# Reading a nanobody–kinase interface, one mutation at a time

Our starting design is a nanobody (VHH) of 118 residues, modelled against a kinase.

Target sequence: MIHLVSGPIGAGKTTYAKDLSIKESSILFSEDDWLSKLFVPDAPEGLLNQPMQIVGEWATEKYQRCRGQIWLVCQQLLDNGISIVLDGAAANETQRDAIRKKASDNNVNFQLHYITAPEDIRRKRVFDRNIVQGETYSLEVTLAMYEHTESYYEPPVGKELSEAIVIET

Starting binder: QVQLVESGGGLVQPGGSLRLSCAASGFTLDDYVMTWVRQAPGKGPEWIAVIYGDLARPRTDSTKGRFTISRDNAKNTLYLQMTSLKPEDTALYYCAKIDSMLDFLSTRGPGTQVTVSS

The predicted pose of the binder on its target:
Amino acid sequence: MIHLVSGPIGAGKTTYAKDLSIKESSILFSEDDWLSKLFVPDAPEGLLNQPMQIVGEWATEKYQRCRGQIWLVCQQLLDNGISIVLDGAAANETQRDAIRKKASDNNVNFQLHYITAPEDIRRKRVFDRNIVQGETYSLEVTLAMYEHTESYYEPPVGKELSEAIVIET
Amino acid sequence: QVQLVESGGGLVQPGGSLRLSCAASGFTLDDYVMTWVRQAPGKGPEWIAVIYGDLARPRTDSTKGRFTISRDNAKNTLYLQMTSLKPEDTALYYCAKIDSMLDFLSTRGPGTQVTVSS
């Protein structure tokens, strides 16, 4: 079975995905975890002080590499009848449909898990975690990051939403 | 539950040395990418060094060769050994657990102040 975890920034996807993998005896893959462990230690000097566009271009290339390798491992797990939990590559319907196709191609069940919370609560969670007290620069960077990431997220609607397990956090 | 607490800062003269400590609880340091970050008044955060597994490396040329990141897994403690300190090194120093590429500020301690002055 393929469990796909999706949700906007600050919704609590990572905690939910960890708990789900334990509950369902499934192997968890997190794109953020792979990127942080494989690529962030070697990120270009000063990258995180660059404009969000430049940070995003670097990150996109590395996420695509993580995603490719994650899927190669997932394919072997599914071939052996082992269920997986995916946390990543699920921000829009096109991405989610690509995983639905992989489930269909492997004759396994697919379940979308939509993790959400009110935007004001998600914003507060992100800002409370990322702001150094009294530093305007940290607030400015955090705001740009939040709005960029939020603008990318397309929630499930219609039939997709009706077939999802919805978790409000 | 997850907590990072820095110590070892203080006032030091130029050319001096300090060792900063970061005690971690609620998680195992060795399971995560760990980093030291500094922030001087009116400036953005600056990565100093990063450690994960067998990889430990500086992240900025200004401290390269002077600052060394390490950890003691038995004590679940991260270290920053600082030598040849300069007035430009005056900053708040904090450790962080990196969960995402853009979240290096999100899981961190309150920091320890290092002041380098005559």

All structures and outcomes here come from a prediction model and may not reflect real binding. Numbering is sequential along each chain and follows no antibody scheme.

The binder's CDR1 sits against target K37, while CDR2 follows the target loop around P41 and D42. CDR3 reaches across hydrophobic target residues, including L35, V40 and V55, and over to R129. The framework joins in, with binder W47 resting on target V40 and L48.

Each step makes one mutation in the reference, meaning the best design so far.

## 1. S106→Y

With S106→Y, the nanobody ends up binding better in the model. In CDR3, serine leans on target R129, whereas tyrosine lies against target N130 and hydrogen-bonds to it through its backbone. The binder also resettles, and its Q39 gains a hydrogen bond to target S138, so the benefit may be spread across the interface. This becomes the reference.

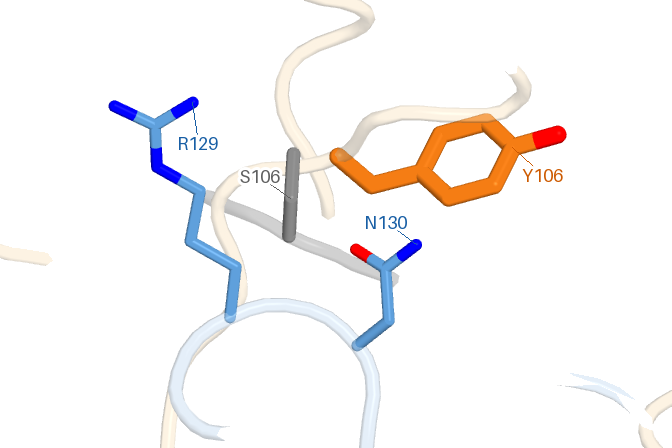
S106→Y beside target R129 and N130, with the old side chain gray, the new one orange and target residues blue. The close-ups each come from a single predicted structure, whose polar contacts are dashed; only those that persist from model to model count as bonds in the text.

## 2. L105→I

Predicted binding under L105→I is impaired. This CDR3 leucine nestles against target I9 and V126, and isoleucine keeps both while adding R129. Nearby, however, binder L102 loses target A59 and binder F104 loses target V55. Branching closer to the backbone may disturb the loop's fit.

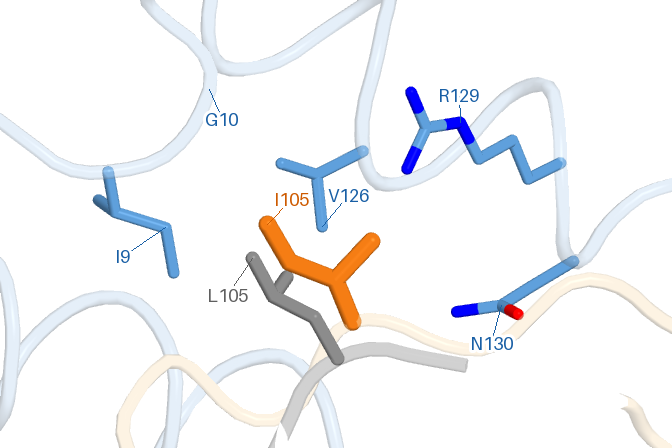
L105→I among target I9, V126 and R129.

## 3. L105→Y

If L105→Y is introduced, the computed verdict is weaker binding. Tyrosine gives up leucine's contacts with target I9 and V126 and only grazes R129. Its ring is probably too large for this hydrophobic spot.

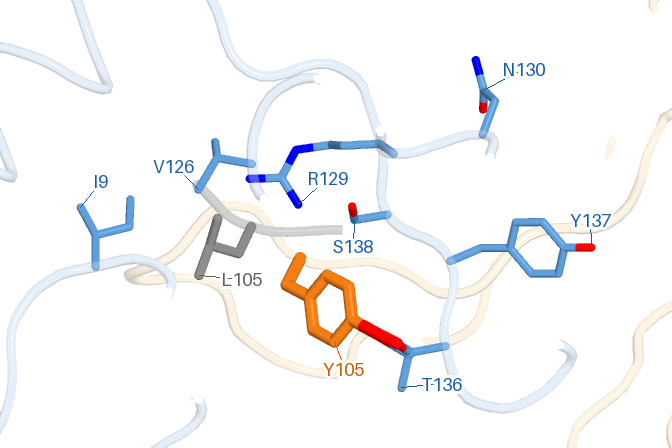
L105→Y with target I9, V126, R129 and N130.

## 4. R59→V

For R59→V, the model's call is better binding. The CDR2 arginine hydrogen-bonds to the target backbone at A43 and G46 and touches L48. Valine keeps only the L48 contact, which suits its nonpolar side chain. Meanwhile, binder R57 picks up hydrogen bonds to the backbone of target P41 and A43, perhaps because a neighbouring arginine no longer competes for that loop. V59 joins Y106 in the reference.

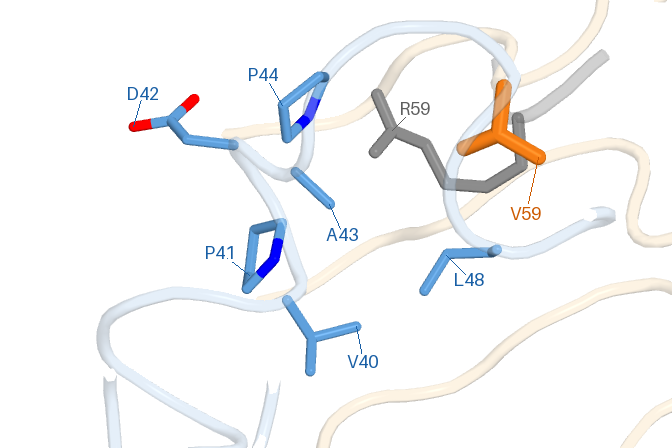
R59→V beside target P41, D42, A43 and L48.

## 5. L105→K

With L105→K in place, predicted binding falls. Leucine's hydrophobic contacts with target I9 and V126 give way to a positive charge beside the positive target R129. The binder moves, and its D99 loses a salt bridge to that arginine. Repulsion and lost packing may both contribute.

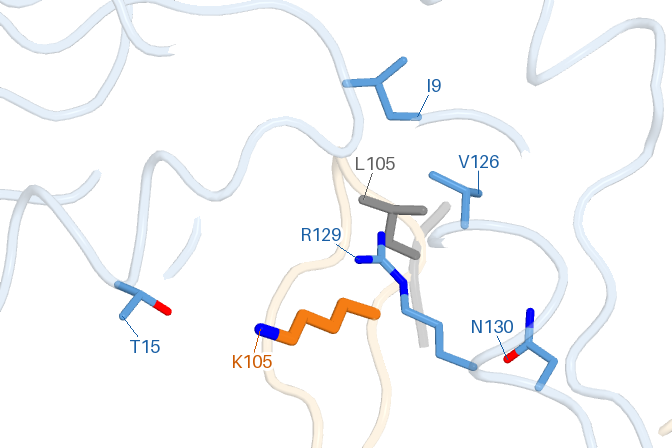
L105→K near target I9, V126 and R129.

## 6. Y106→Q

For the Y106→Q variant, modelled binding strength shrinks. Glutamine rests against target R129 and lacks tyrosine's backbone hydrogen bond to target N130. Binder M101 and L102 also lose their backbone bonds to target D32, suggesting that tyrosine helps position much of CDR3.

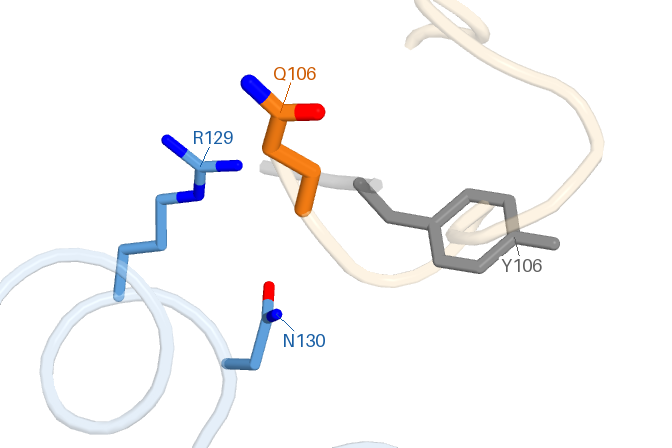
Y106→Q alongside target R129 and N130.

## 7. V59→S

As for V59→S, the nanobody is expected to bind about as well as before. Serine trades valine's contact with target L48 for backbone hydrogen bonds to target G46 and N49. A hydrophobic side chain therefore seems optional here, and being smaller than arginine may matter more. The reference keeps valine.

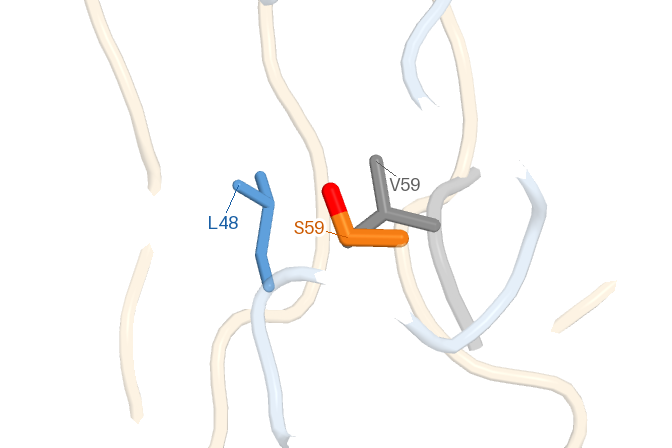
V59→S next to target L48.

## 8. F104→W

Binding under F104→W is predicted to be preserved. This CDR3 phenylalanine covers target M52, V55, G56 and M145. Tryptophan drops the G56 contact and a backbone bond to target N130, but still spans both methionines and the valine, which apparently suffices. Phenylalanine stays.

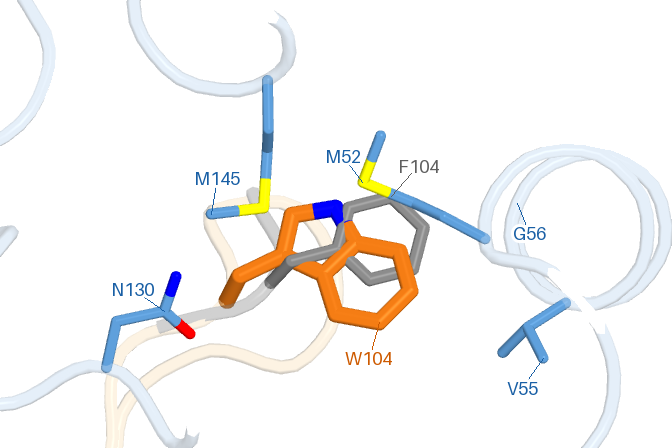
F104→W with target M52, V55, G56, N130 and M145.

## 9. Y106→D

If Y106→D is introduced, the prediction is a severe loss of binding. Aspartate exchanges the backbone bond to target N130 for a backbone bond and a salt bridge with target R129. Yet binder D99 loses its own bridge to that arginine, and framework contacts with target V132 and Y137 disappear. The new charge may simply take an existing partner while unsettling the surrounding fit.

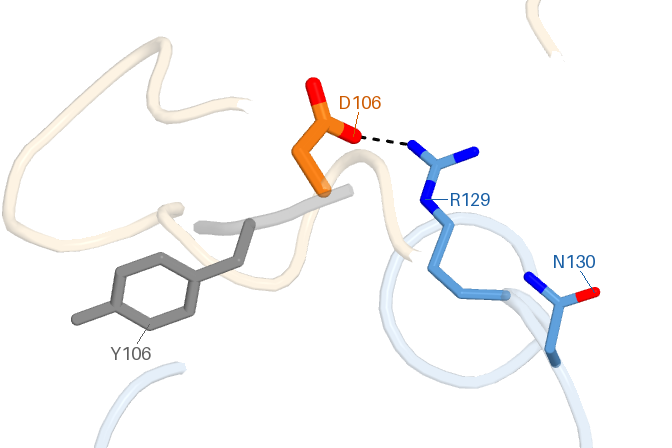
Y106→D beside target R129 and N130.

## 10. D103→I

The computed call on D103→I is no real difference. The CDR3 aspartate touches target I9, and isoleucine touches both I9 and T149. Binder L105 loses its hold on I9, however, so gains and losses may cancel. The reference retains aspartate.

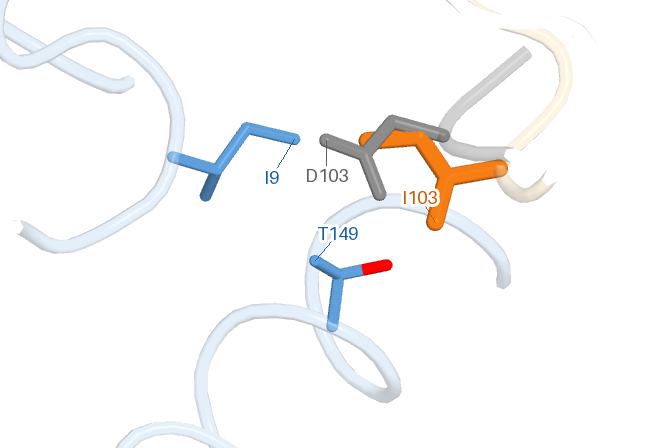
D103→I with target I9 and T149.

## 11. V50→F

With V50→F in place, predicted binding falls sharply. Valine in CDR2 sits against target P41, while phenylalanine reaches target V40 and L48 instead. Binder R57 loses its hydrogen bonds to the backbone of target P41 and A43, although it gains a salt bridge with D42. The bulky ring probably spoils the close fit to this loop.

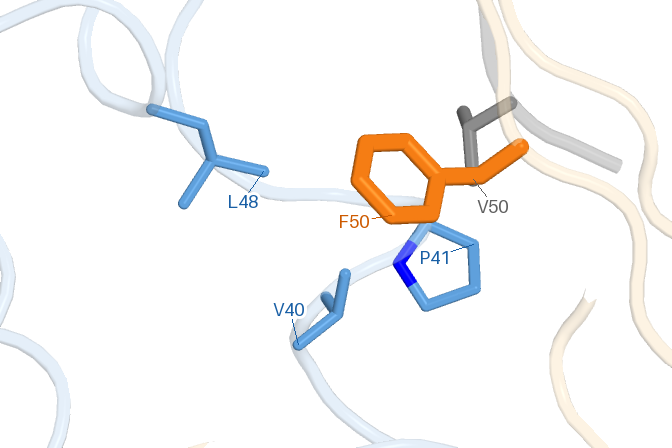
V50→F among target V40, P41 and L48.

## 12. F104→I

For the F104→I variant, expected affinity declines. Isoleucine keeps the backbone bond to target N130 and the contact with M145, but no longer reaches M52, V55 or G56. Hydrophobicity alone seems insufficient without the breadth of a ring.

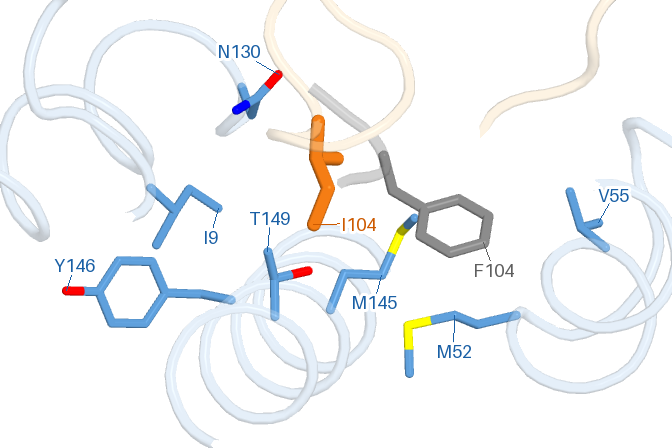
F104→I with target M52, V55, N130 and M145.

## 13. L55→I

As for L55→I, the nanobody ends up with better predicted binding. Both side chains meet target P41 from CDR2, and elsewhere binder F104 loses contact with target G56. These contacts do not explain the gain. I55 is carried forward alongside V59 and Y106.

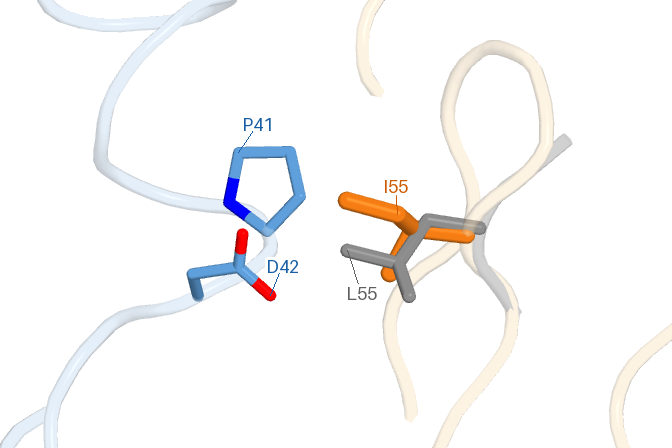
L55→I beside target P41 and D42.

## 14. M101→Y

Modelled binding under M101→Y is impaired. Tyrosine retains this CDR3 methionine's backbone bond to target D32 and its contacts with L35 and V40, and adds L48. But binder Y32 loses a hydrogen bond to target K18, and binder L102 leaves target A59. A rigid ring may fit here only at the expense of other contacts.

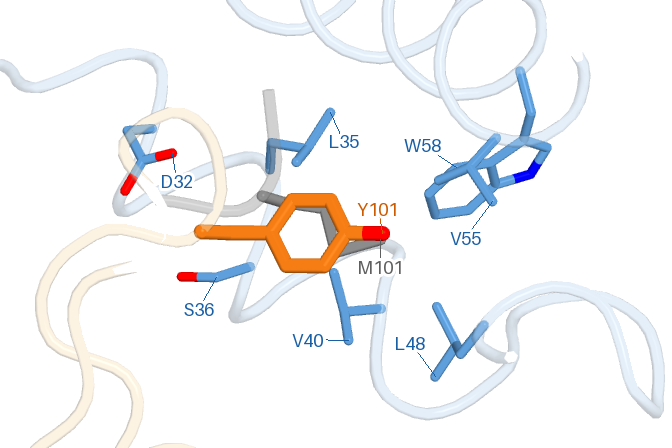
M101→Y among target D32, L35, V40 and L48.

## 15. T107→P

If T107→P is introduced, the model's verdict is much weaker binding. This CDR3 threonine only brushes target R129, and proline scarcely meets R129 and N130. Even so, the binder repositions, losing the salt bridge from its D99 to target R129 and the hydrogen bond from its S100 to target D32. Proline's constrained backbone probably distorts the loop.

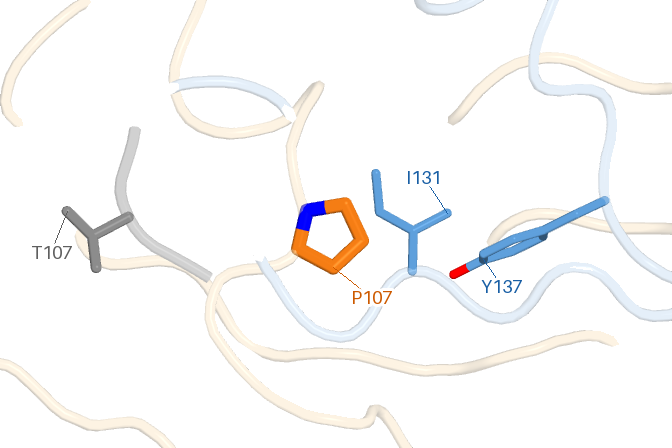
T107→P near target I131 and Y137, with the old binder superimposed on the new pose.

## 16. V33→S

For V33→S, the predicted call is worse binding. Valine in CDR1 lies against target S36 and K37. Serine replaces that packing with a hydrogen bond to the S36 backbone, while binder Y52 loses target P41. The polar bond seems a poor exchange for valine's nonpolar surface.

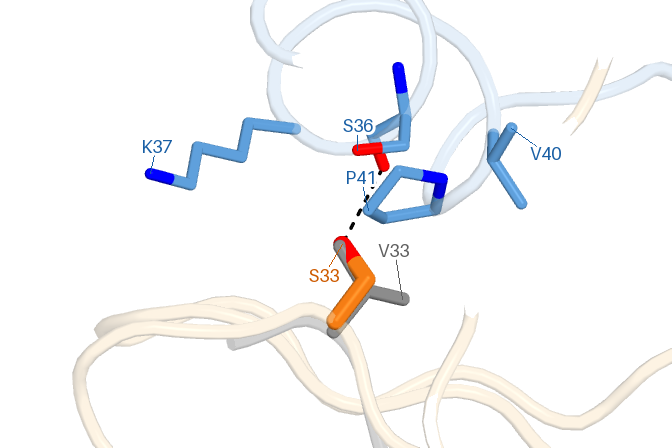
V33→S with target S36, K37, V40 and P41.

## 17. F104→L

With F104→L in place, computed binding drops. Leucine still reaches target M52 and M145, but loses V55 and the backbone bond to N130. Tryptophan also lacks that bond without penalty, so the likelier cause is reduced coverage: both aromatic residues reach target V55, and neither leucine nor isoleucine does.

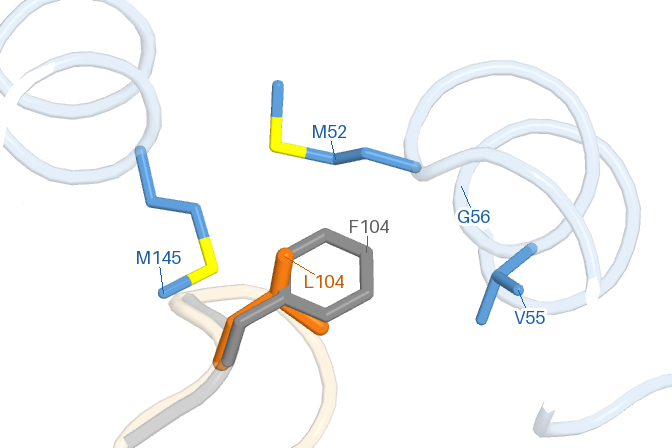
F104→L beside target M52, V55, G56 and M145.

## The best design

The overall best is L55→I/R59→V/S106→Y, the reference since step 13. It is predicted to bind far better than the starting design, and its interface is modelled with confidence.

Final binder: QVQLVESGGGLVQPGGSLRLSCAASGFTLDDYVMTWVRQAPGKGPEWIAVIYGDIARPVTDSTKGRFTISRDNAKNTLYLQMTSLKPEDTALYYCAKIDSMLDFLYTRGPGTQVTVSS

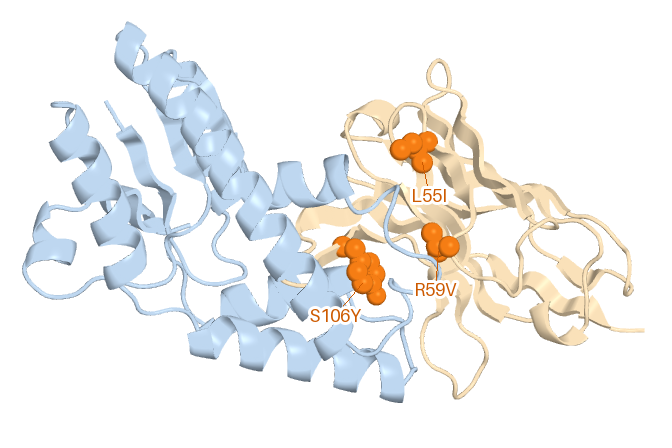
The whole final complex, with the target pale blue, the binder pale orange and the side chains of L55→I/R59→V/S106→Y as orange spheres.

## What this target wants

In the binder's CDR3, the predictions favor an aromatic ring at 104 across target M52, V55 and M145, leucine at 105 against target I9 and V126, and flexible methionine at 101 against target L35 and V40. Tyrosine is preferred at 106, where its backbone bonds to target N130. The best design also keeps the salt bridge from binder D99 to target R129 and the hydrogen bonds from binder residues 100–102 to target D32.

Around the target's P41 loop, the favored binder has valine at 50, isoleucine at 55 and a small residue such as valine or serine at 59, with R57 bonding to the target backbone. In CDR1, valine at 33 suits target S36 and K37. Binder position 103 appears more forgiving, accepting aspartate or isoleucine.

The largest predicted penalties come from phenylalanine at binder position 50, aspartate at 106 and proline at 107. The model also disfavors positive charge or a bulky ring at 105 and aliphatic replacements at 104. An added contact or salt bridge is no guarantee of stronger predicted binding, so each mutation is best judged together with what happens to its neighbours.